# Substitutions in a minibinder against a bacterial tetraphosphatase

The starting design was a 68-residue minibinder with three helices and a long C-terminal loop rich in acidic and aromatic residues. Its target was the symmetrical bis(5'-nucleosyl)-tetraphosphatase from Eubacteriales, possibly a single domain of the protein. All structures were computed rather than measured, and every effect on binding was a judgment drawn from the predicted interface.

Target sequence: MNVKEARELAQKSMSKNRFQHTLGVVEMARKLAGLNAIELEKTLLAAYLHDLAKEVPLERQVELAREWGLLKYPEDETAPYVLHGPLAAYWLEKEKGLSPEIGAAIAHHTLGVPGMSRLEMLIYSADLVEPNRDFPEVDKLREALYDDLEKGTLACMEHTLNYLKQTKQIIHPLTLITYEDLKRRI

Starting binder: MKLSEEELEKAGAAYSRYLFSEAEAAKGLAPSDEEMKEAEEMAEIYKKYLDENDDDEDDYDNYFYRRR

Modelled complex:
């Protein structure tokens, strides 16, 4: 699958507003890839495809994740809005021959994973800070990412964890494990 | 567009089936041409529903995996 095919697939698979978000992620990811000498084609493929399964109804996402052996934590079912990355990555790797490196960046873009690659950090962070985001802290997070991808990604994860606590949402154990792993490495 | 809860569930299931139909074909569970045409029609209804019910604040919240 080339970048043009990935863009077309993403556009047909989501609402207009979600596709605008996807375009924003692509633009932020392009910038971060340039700043960090990360291969552009892999970056654009992951960015275009990261939300491919997002509009699938949540109950159906759980059913597919169970069928495909992707449920790893109880929170995958009680907070099913974390499943769209793993679902898209599984399908893209199996049915479109997407490389495991690109698939990993898609699979882990919501929760993180211990030992995140630079591509995984890039996509995780670009999703949070793409140009259409307007939450109060977003410019500070962008500046941190432009300065240092790893430290900026840690700041992004810390922001997400604080938001989840403030809004009394489930904190998935994988996000906590990833945050502690990244914090230790920096 | 307004859809009943039952209509929305049916349209969403059809959308999922249409999107991932190649995986089902690989398992020997491929739907008939008629079933695929019906799924495509329902998927178009679902996408239209999504476009008409889009919200920028929902996009903001979604990437924090905090949907209710």
């Amino acid at each position: 699958m080339n970048v043009k095919e990935a863009r077309e697939l993403a556009q047909k698979s989501m609402s207009k507003n979600r596709f605008q978000h996807t375009l924003g992620v692509v633009e932020m990811a392009r910038k971060l890839a340039g700043l960090n000498a990360i291969e552009l084609e892999k970056t654009l493929l992951a960015a275009y495809l990261h939300d491919l399964a997002k509009e699938v109804p949540l109950e159906r996402q759980v059913e597919l994740a169970r069928e495909w052996g992707l449920l790893k934590y109880p929170e995958d079912e009680t907070a099913p809005y974390v499943l769209h990355g793993p679902l898209a990555a599984y399908w893209l790797e199996k049915e479109k021959g997407l490389s495991p490196e690109i698939g990993a960046a898609i699979a882990h873009h919501t929760l993180g994973v211990p030992g995140m690659s630079r591509l995984e950090m890039l996509i995780y962070s670009a999703d949070l800070v793409e140009p259409n985001r307007d939450f109060p802290e977003v410019d500070k997070l962008r500046e941190a990412l432009y300065d240092d991808l790893e430290k900026g990604t840690l700041a992004c994860m810390e922001h997400t964890l604080n938001y989840l606590k403030q809004t009394k949402q489930i904190i998935h154990p994988l996000t906590l494990i990833t945050y502690e792993d990244l914090k230790r490495r920096i | 567009m307004k859809l009943s809860e039952e209509e929305l569930e049916k349209a969403g299931a059809a959308y999922s089936r249409y999107l991932f139909s190649e995986a089902e074909a690989a398992k020997g569970l491929a739907p008939s041409d008629e079933e695929m045409k019906e799924a495509e029609e329902m998927a178009e209804i679902y996408k239209k529903y999504l476009d008409e019910n889009d919200d920028d604040e929902d996009d903001y919240d979604n990437y924090f995996y905090r949907r209710r």

The starting binder could not be placed reliably on the target, so none of its side chains had a definite partner. Each variant was made from, and compared with, the best design up to that point, called the parent.

## 1. L50P/R66K

Predicted binding was weaker with L50P/R66K. Proline at binder position 50 removed a backbone hydrogen-bond donor from helix 3 and may have distorted it, whereas lysine kept the positive charge at loop position 66. Neither design had a dependable placement against which to check this, and the starting design remained the parent.

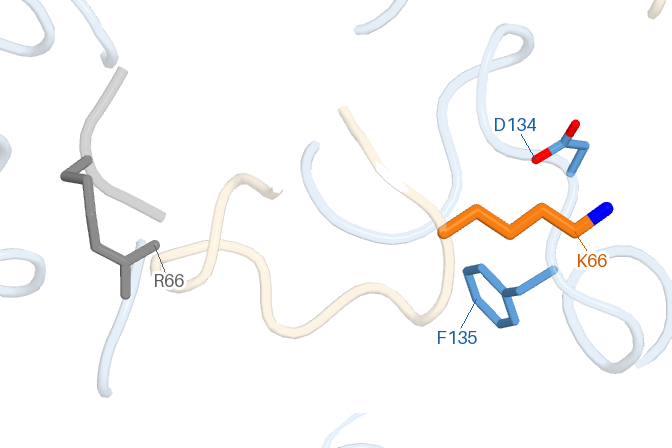
R66K with the binders overlaid, showing the old side chain in gray, the new one in orange, and target Asp134 and Phe135 in blue. Each close-up shows one of several predicted models, with close polar atoms joined by dashes; the text goes by what most predictions agree on, which may be fewer bonds.

## 2. S16W

The calculation disfavored S16W, which was dropped. A small hydroxyl group in binder helix 1 gave way to a bulky indole. This substitution alone was responsible, but the binder's position was too uncertain to show whether crowding was the cause.

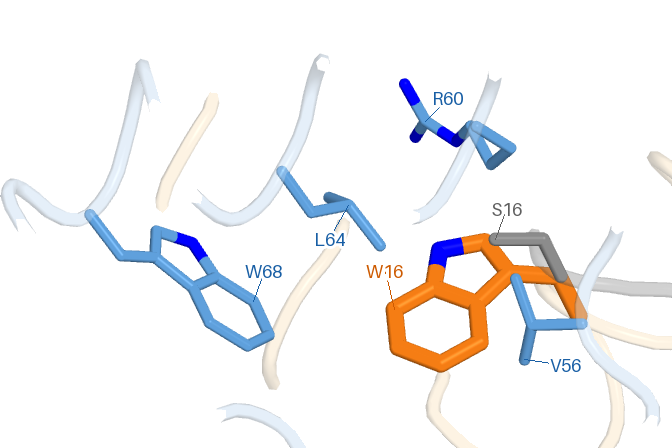
S16W with target Val56, Arg60, Leu64 and Trp68.

## 3. Y15G/L19R/D56E/F64Y

With Y15G/L19R/D56E/F64Y, the modelled interaction got weaker, and the parent stood. Helix 1 exchanged two largely hydrophobic residues for a flexible glycine and a charged arginine, while the loop changes were more conservative. Glycine may have loosened the helix, although no trustworthy contacts were available to separate the effects.

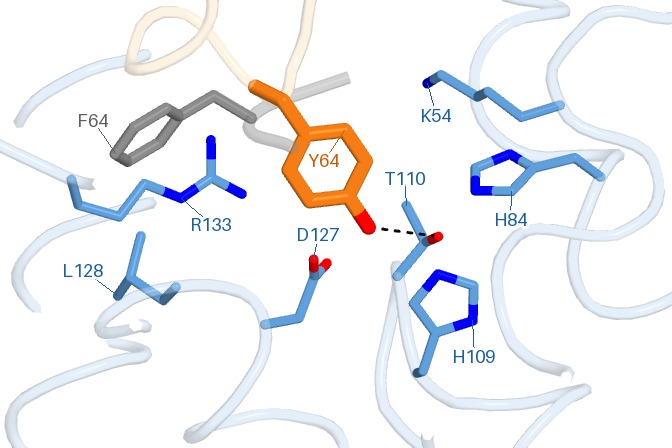
F64Y with target residues including His109, Asp127, Leu128 and Arg133.

## 4. Y63D/R66N

Y63D/R66N left predicted binding about the same and was not kept. The binder's terminal loop lost an aromatic ring and became more negative, and it still had no defined place on the target.

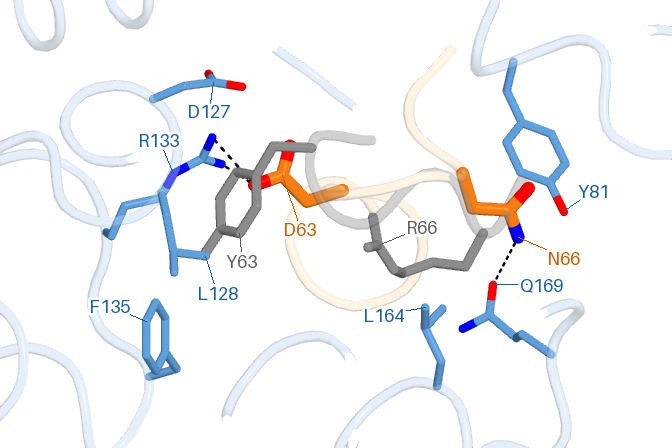
Y63D/R66N with target residues including Tyr81, Arg133 and Phe135.

## 5. R67F

The calculation was essentially indifferent to R67F, so the parent was retained. Replacing a charge with a phenyl ring near the binder's C terminus offered more hydrophobic surface, but no reliable partner for it emerged.

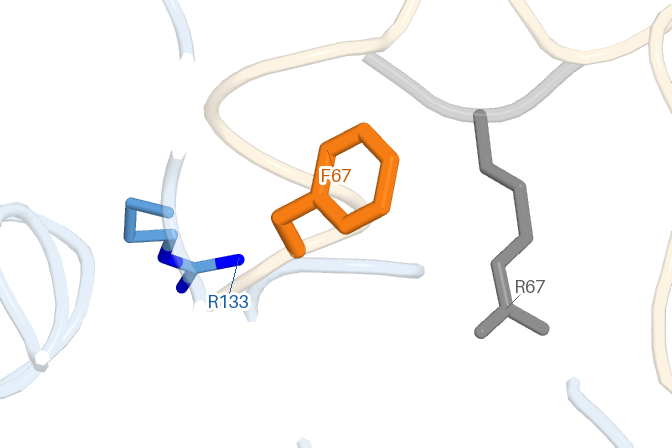
R67F in an overlay of the binders, with target Arg133.

## 6. F20P/K47R/Y60T/Y63A

F20P/K47R/Y60T/Y63A weakened predicted binding and was discarded. Helix 3 kept its positive charge at position 47, but the binder's loops lost three aromatic rings. Having less surface to bury was a plausible cause, though neither complex was defined well enough to confirm it.

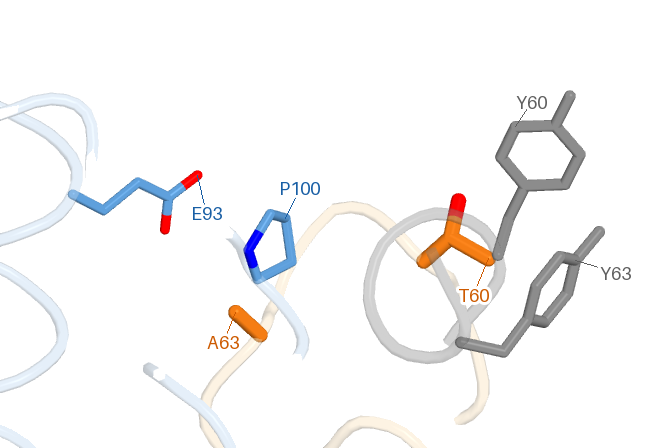
Y60T/Y63A in an overlay of the binders, with target Glu93 and Pro100.

## 7. L19F/A26N

After L19F/A26N, the modelled interaction was about as strong as before. Helix 1 gained a larger hydrophobic side chain and helix 2 a polar amide. The binder's placement stayed unresolved, and neither substitution was carried forward.

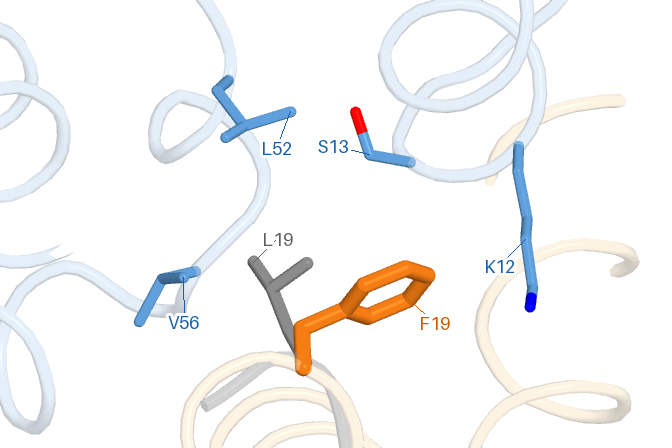
L19F with target Lys12, Ser13, Leu52 and Val56.

## 8. S16Q/L50K/D51Q/D56N

S16Q/L50K/D51Q/D56N was disfavored by the calculation and set aside. It lengthened a polar side chain in helix 1, replaced a helix 3 leucine with a charge, and neutralized aspartates in helix 3 and the following loop. With the geometry uncertain, contacts could not explain the result.

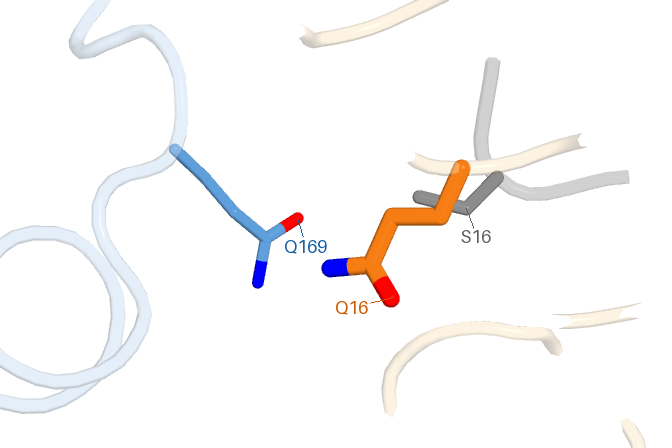
S16Q in an overlay of the binders, with target Gln169.

## 9. Y63M/R67Q

Predicted binding hardly changed with Y63M/R67Q. Flexible, neutral side chains replaced a ring and a charge in the terminal loop without settling the binder on the target. The starting design was still the parent.

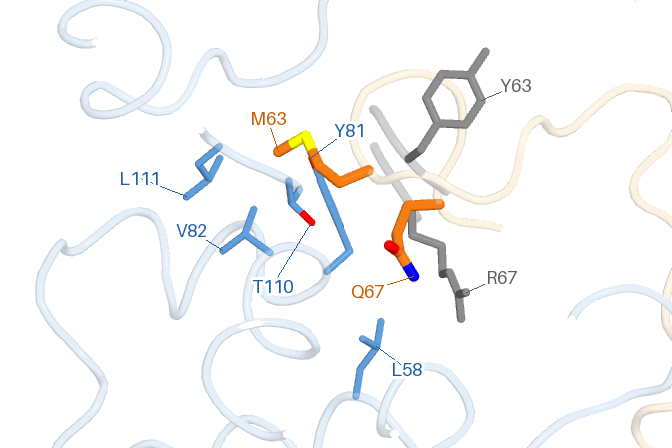
Y63M/R67Q in an overlay of the binders, with target residues including Tyr81, Val82 and Leu111.

## 10. D59P

D59P made predicted binding far stronger, and this variant became the parent. The binder now took up a well-defined position, with Pro59 in its terminal loop resting against target Tyr81 and Gln169. Helices 1 and 3 met the target around Ser13 and Glu55.

Proline restricts the backbone and offers a nonpolar ring that suits an aromatic neighbor. It may therefore have both shaped the loop and supplied a contact. Removing a charge from a very acidic stretch could also have helped.

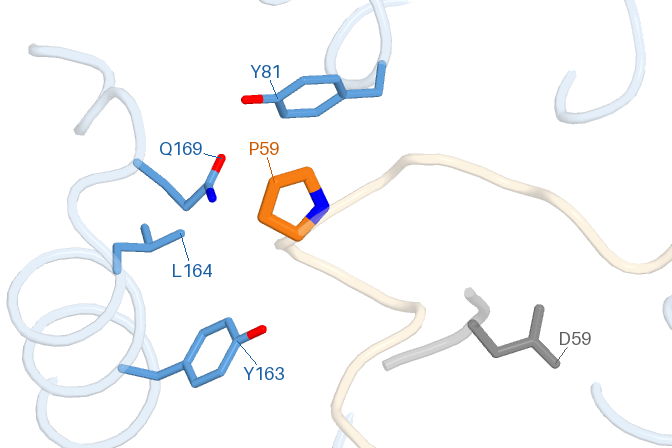
D59P in an overlay of the binders, with target Tyr81, Tyr163, Leu164 and Gln169.

## 11. S4T/Y15L/A39L/E57Y

The calculation favored S4T/Y15L/A39L/E57Y, and all four substitutions joined Pro59 in the parent. Binder Glu57 had only grazed target Tyr81, whereas Tyr57 lay against it and hydrogen-bonded to Gln169. Tyrosine plausibly suited this loop position by combining a ring with a polar tip.

In helix 1, Leu15 kept the contact with target Glu55 but gave up the tyrosine's contact with Val56 and its hydrogen bond to the Ser13 backbone. Binder Leu19 shifted from target Leu52 to Ser13, and binder Tyr46 lost its hydrogen bond to the target Glu55 backbone. Positions 4, near the N terminus, and 39, in helix 3, made no lasting contact before or after. Tyr57 offered the clearest explanation, but it was not tested alone.

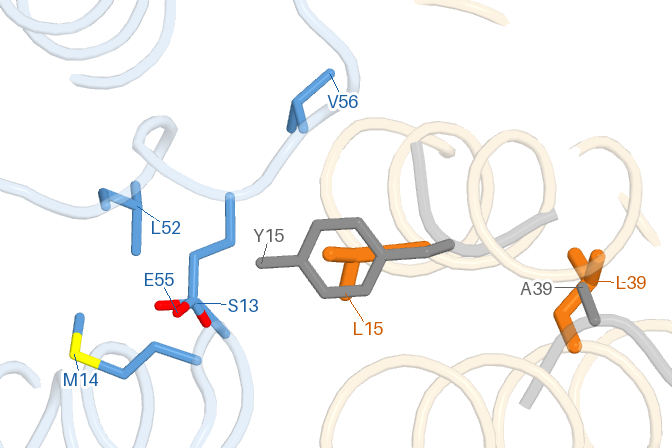
Y15L/A39L with target Ser13, Met14, Leu52, Glu55 and Val56.

## 12. L15N/D51L/Y65D/R67V

The modelled interaction got far weaker with L15N/D51L/Y65D/R67V, which was rejected. The binder no longer had a reliable placement. In the parent, Asp51 of helix 3 had hydrogen-bonded to target Ser15 and Asn17 and to the backbone of Lys16 and Asn17. A carboxylate suits such a cluster of donors at the start of a helix, and leucine cannot accept those bonds.

Binder Leu15 had touched target Glu55, Tyr65 had brushed Asp134, and Arg67 had lacked a steady partner. Losing Asp51 was a likely cause, although an aspartate at 65 might also have been repelled by target Asp134.

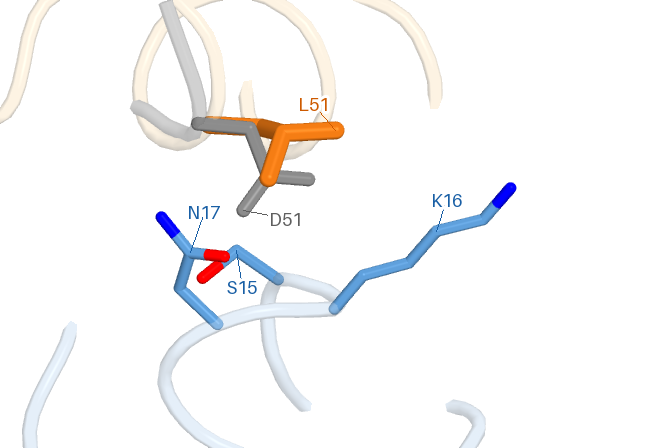
D51L with target Ser15, Lys16 and Asn17.

## 13. L15E/Y46W

L15E/Y46W gave weaker predicted binding and was not adopted. In helix 1, Glu15 lay against target Val56 instead of Glu55. In helix 3, Trp46 preserved the contact with target Pro57 and added a hydrogen bond to the Glu55 backbone.

Elsewhere, binder Tyr18 lost target Lys12, and binder Leu19 moved from Ser13 back to Leu52. Binder Asp51 gained packing against target Asn17, and binder Asp56 a salt bridge to Arg18. These mixed changes did not clearly explain the outcome, though an acid near target Glu55 may have been costly.

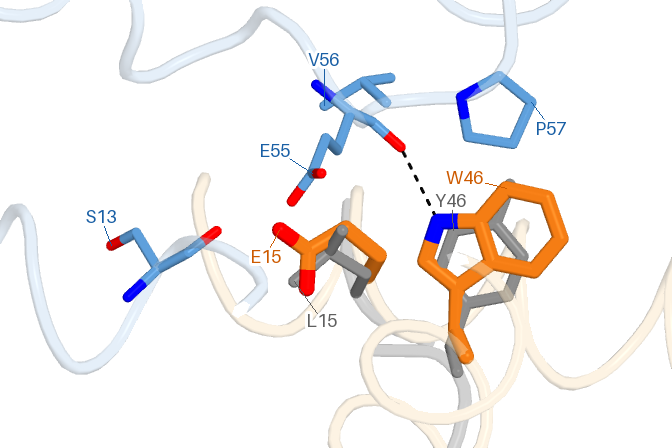
L15E/Y46W with target Ser13, Glu55, Val56 and Pro57.

## 14. E24D/D56E

E24D/D56E was neither favored nor disfavored by the calculation, leaving the parent in place. Position 24 in helix 2 had no consistent partner in either form. In the loop, Asp56 had skimmed target Lys54, while the longer Glu56 reached Leu58 and hydrogen-bonded to its backbone. Binder Asp55 gained a salt bridge with target Arg18 but also approached target Glu55, so attraction and repulsion may have offset each other.

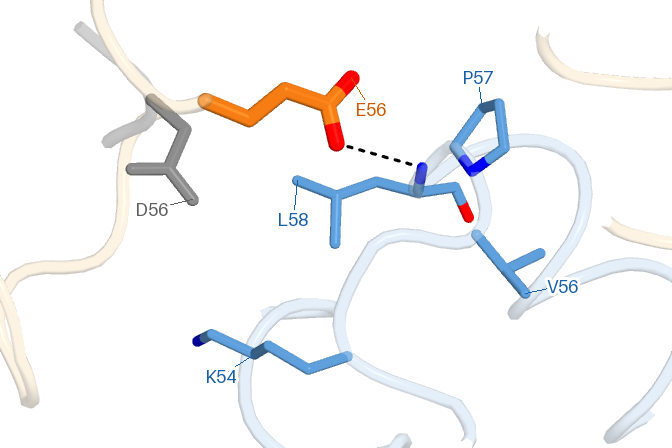
D56E with target Lys54, Val56, Pro57 and Leu58.

## 15. S21P/D56E

Predicted binding was stronger with S21P/D56E, and both substitutions passed into the parent. Position 21 made no steady target contact as serine or proline, and position 56 merely traded a glancing contact with target Lys54 for one with Leu58. However, binder Glu22 gave up a salt bridge with target Lys96 to lie against Trp91 and hydrogen-bond to it.

Proline is well tolerated at the beginning of a helix and may have adjusted how helix 2 met the target. The neutral result with D56E in variant 14 also pointed toward Pro21, although neither substitution was tried alone.

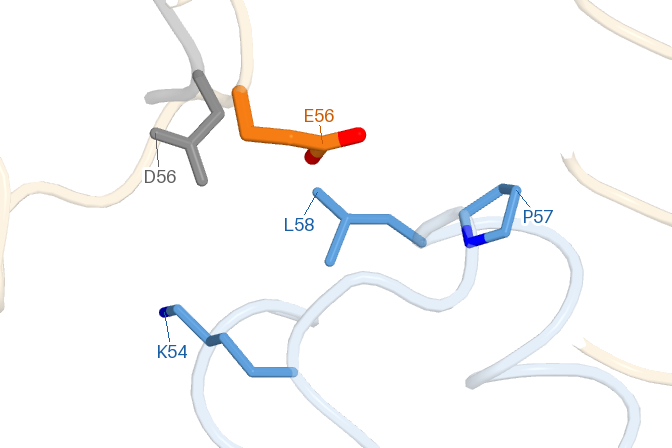
D56E with target Lys54, Pro57 and Leu58.

## 16. L19H/E22Y/Y46K/Y57L

The calculation strongly disfavored L19H/E22Y/Y46K/Y57L, and the parent was kept. The binder's placement became uncertain again. Each replaced residue had had a target partner: Ser13 for Leu19, Trp91 and Glu95 for Glu22, Pro57 for Tyr46, and Tyr81 and Gln169 for Tyr57. Leucine lacked the hydroxyl of Tyr57, and lysine the flat ring of Tyr46. With all three helices and the terminal loop altered together, the loss could not be assigned to one position.

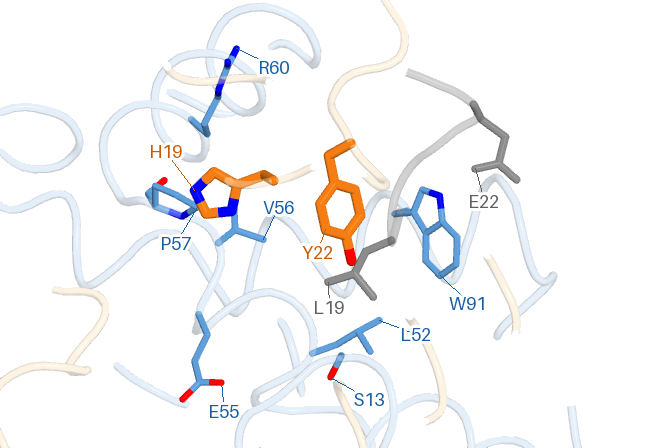
L19H/E22Y in an overlay of the binders, with target residues including Ser13, Leu52 and Trp91.

## 17. E22F/K47S/P59A/F64Y

With E22F/K47S/P59A/F64Y, predicted binding was far weaker, and the variant was discarded. Phe22 in helix 2 spread across target Trp68, Tyr90, Trp91 and Glu95 but lost the hydrogen bond to Trp91. In helix 3, Ser47 kept only target Ser15, losing the lysine's contact with Met14 and its hydrogen bond to the Lys12 backbone.

In the terminal loop, Ala59 lost target Tyr81 and scarcely reached Gln169. Tyr64 hydrogen-bonded to target His159 but surrendered the phenylalanine's packing among Leu128, Arg133, Phe135 and His159, perhaps because the hydroxyl did not fit. Binder Tyr57 also lost its hydrogen bond to target Gln169, and binder Tyr60 its contact with Thr160. The loop appeared to have loosened, though the individual contributions remained unknown.

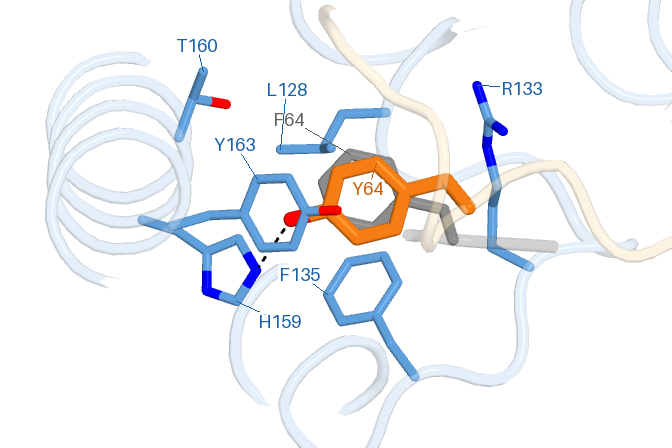
F64Y with target residues including Leu128, Arg133, Phe135 and His159.

## What this target wants from a binder

The best design was variant 15, which carried S4T/Y15L/S21P/A39L/D56E/E57Y/D59P and had far stronger predicted binding than the start.

Final binder: MKLTEEELEKAGAALSRYLFPEAEAAKGLAPSDEEMKELEEMAEIYKKYLDENDDEYDPYDNYFYRRR

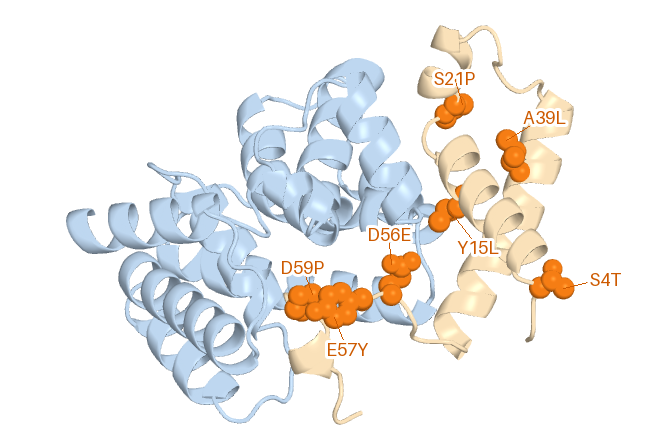
The final complex, with the target in pale blue, the binder in pale orange and side chains that differ from the start as orange spheres.

Above all, the predictions favored proline at binder position 59, against target Tyr81 and Gln169, the only gain traced to a single substitution. Aromatic binder residues surrounded it. Tyr57 shared its partners, Tyr60 lay among target residues including Val82, Leu111 and Leu164, Tyr63 and Phe64 met target Phe135, and Tyr65 hydrogen-bonded to target His21 and Glu130. Acids matched the target's basic residues, with binder Asp58 pairing with Lys54, and Asp61 with Arg18 and Arg133.

Outside this loop, the favored design offered Asp51 and Lys47 as hydrogen-bond partners for the target stretch from Lys12 to Asn17. It placed hydrophobic side chains at binder positions 15, 19, 46 and 50, and set Phe20 against target Trp68 and Trp91. Helix 2 began with Pro21, its Glu22 bonded to target Trp91, and its Lys27 paired with target Glu67.

The calculations disfavored tryptophan at 16 in the starting design. They also disfavored combinations that removed Pro59 or Asp51, put asparagine or glutamate at 15, added a hydroxyl to Phe64, stripped several loop aromatics, or placed glycine at 15 or proline at 50. Because those substitutions came in groups, each individual warning remained an inference.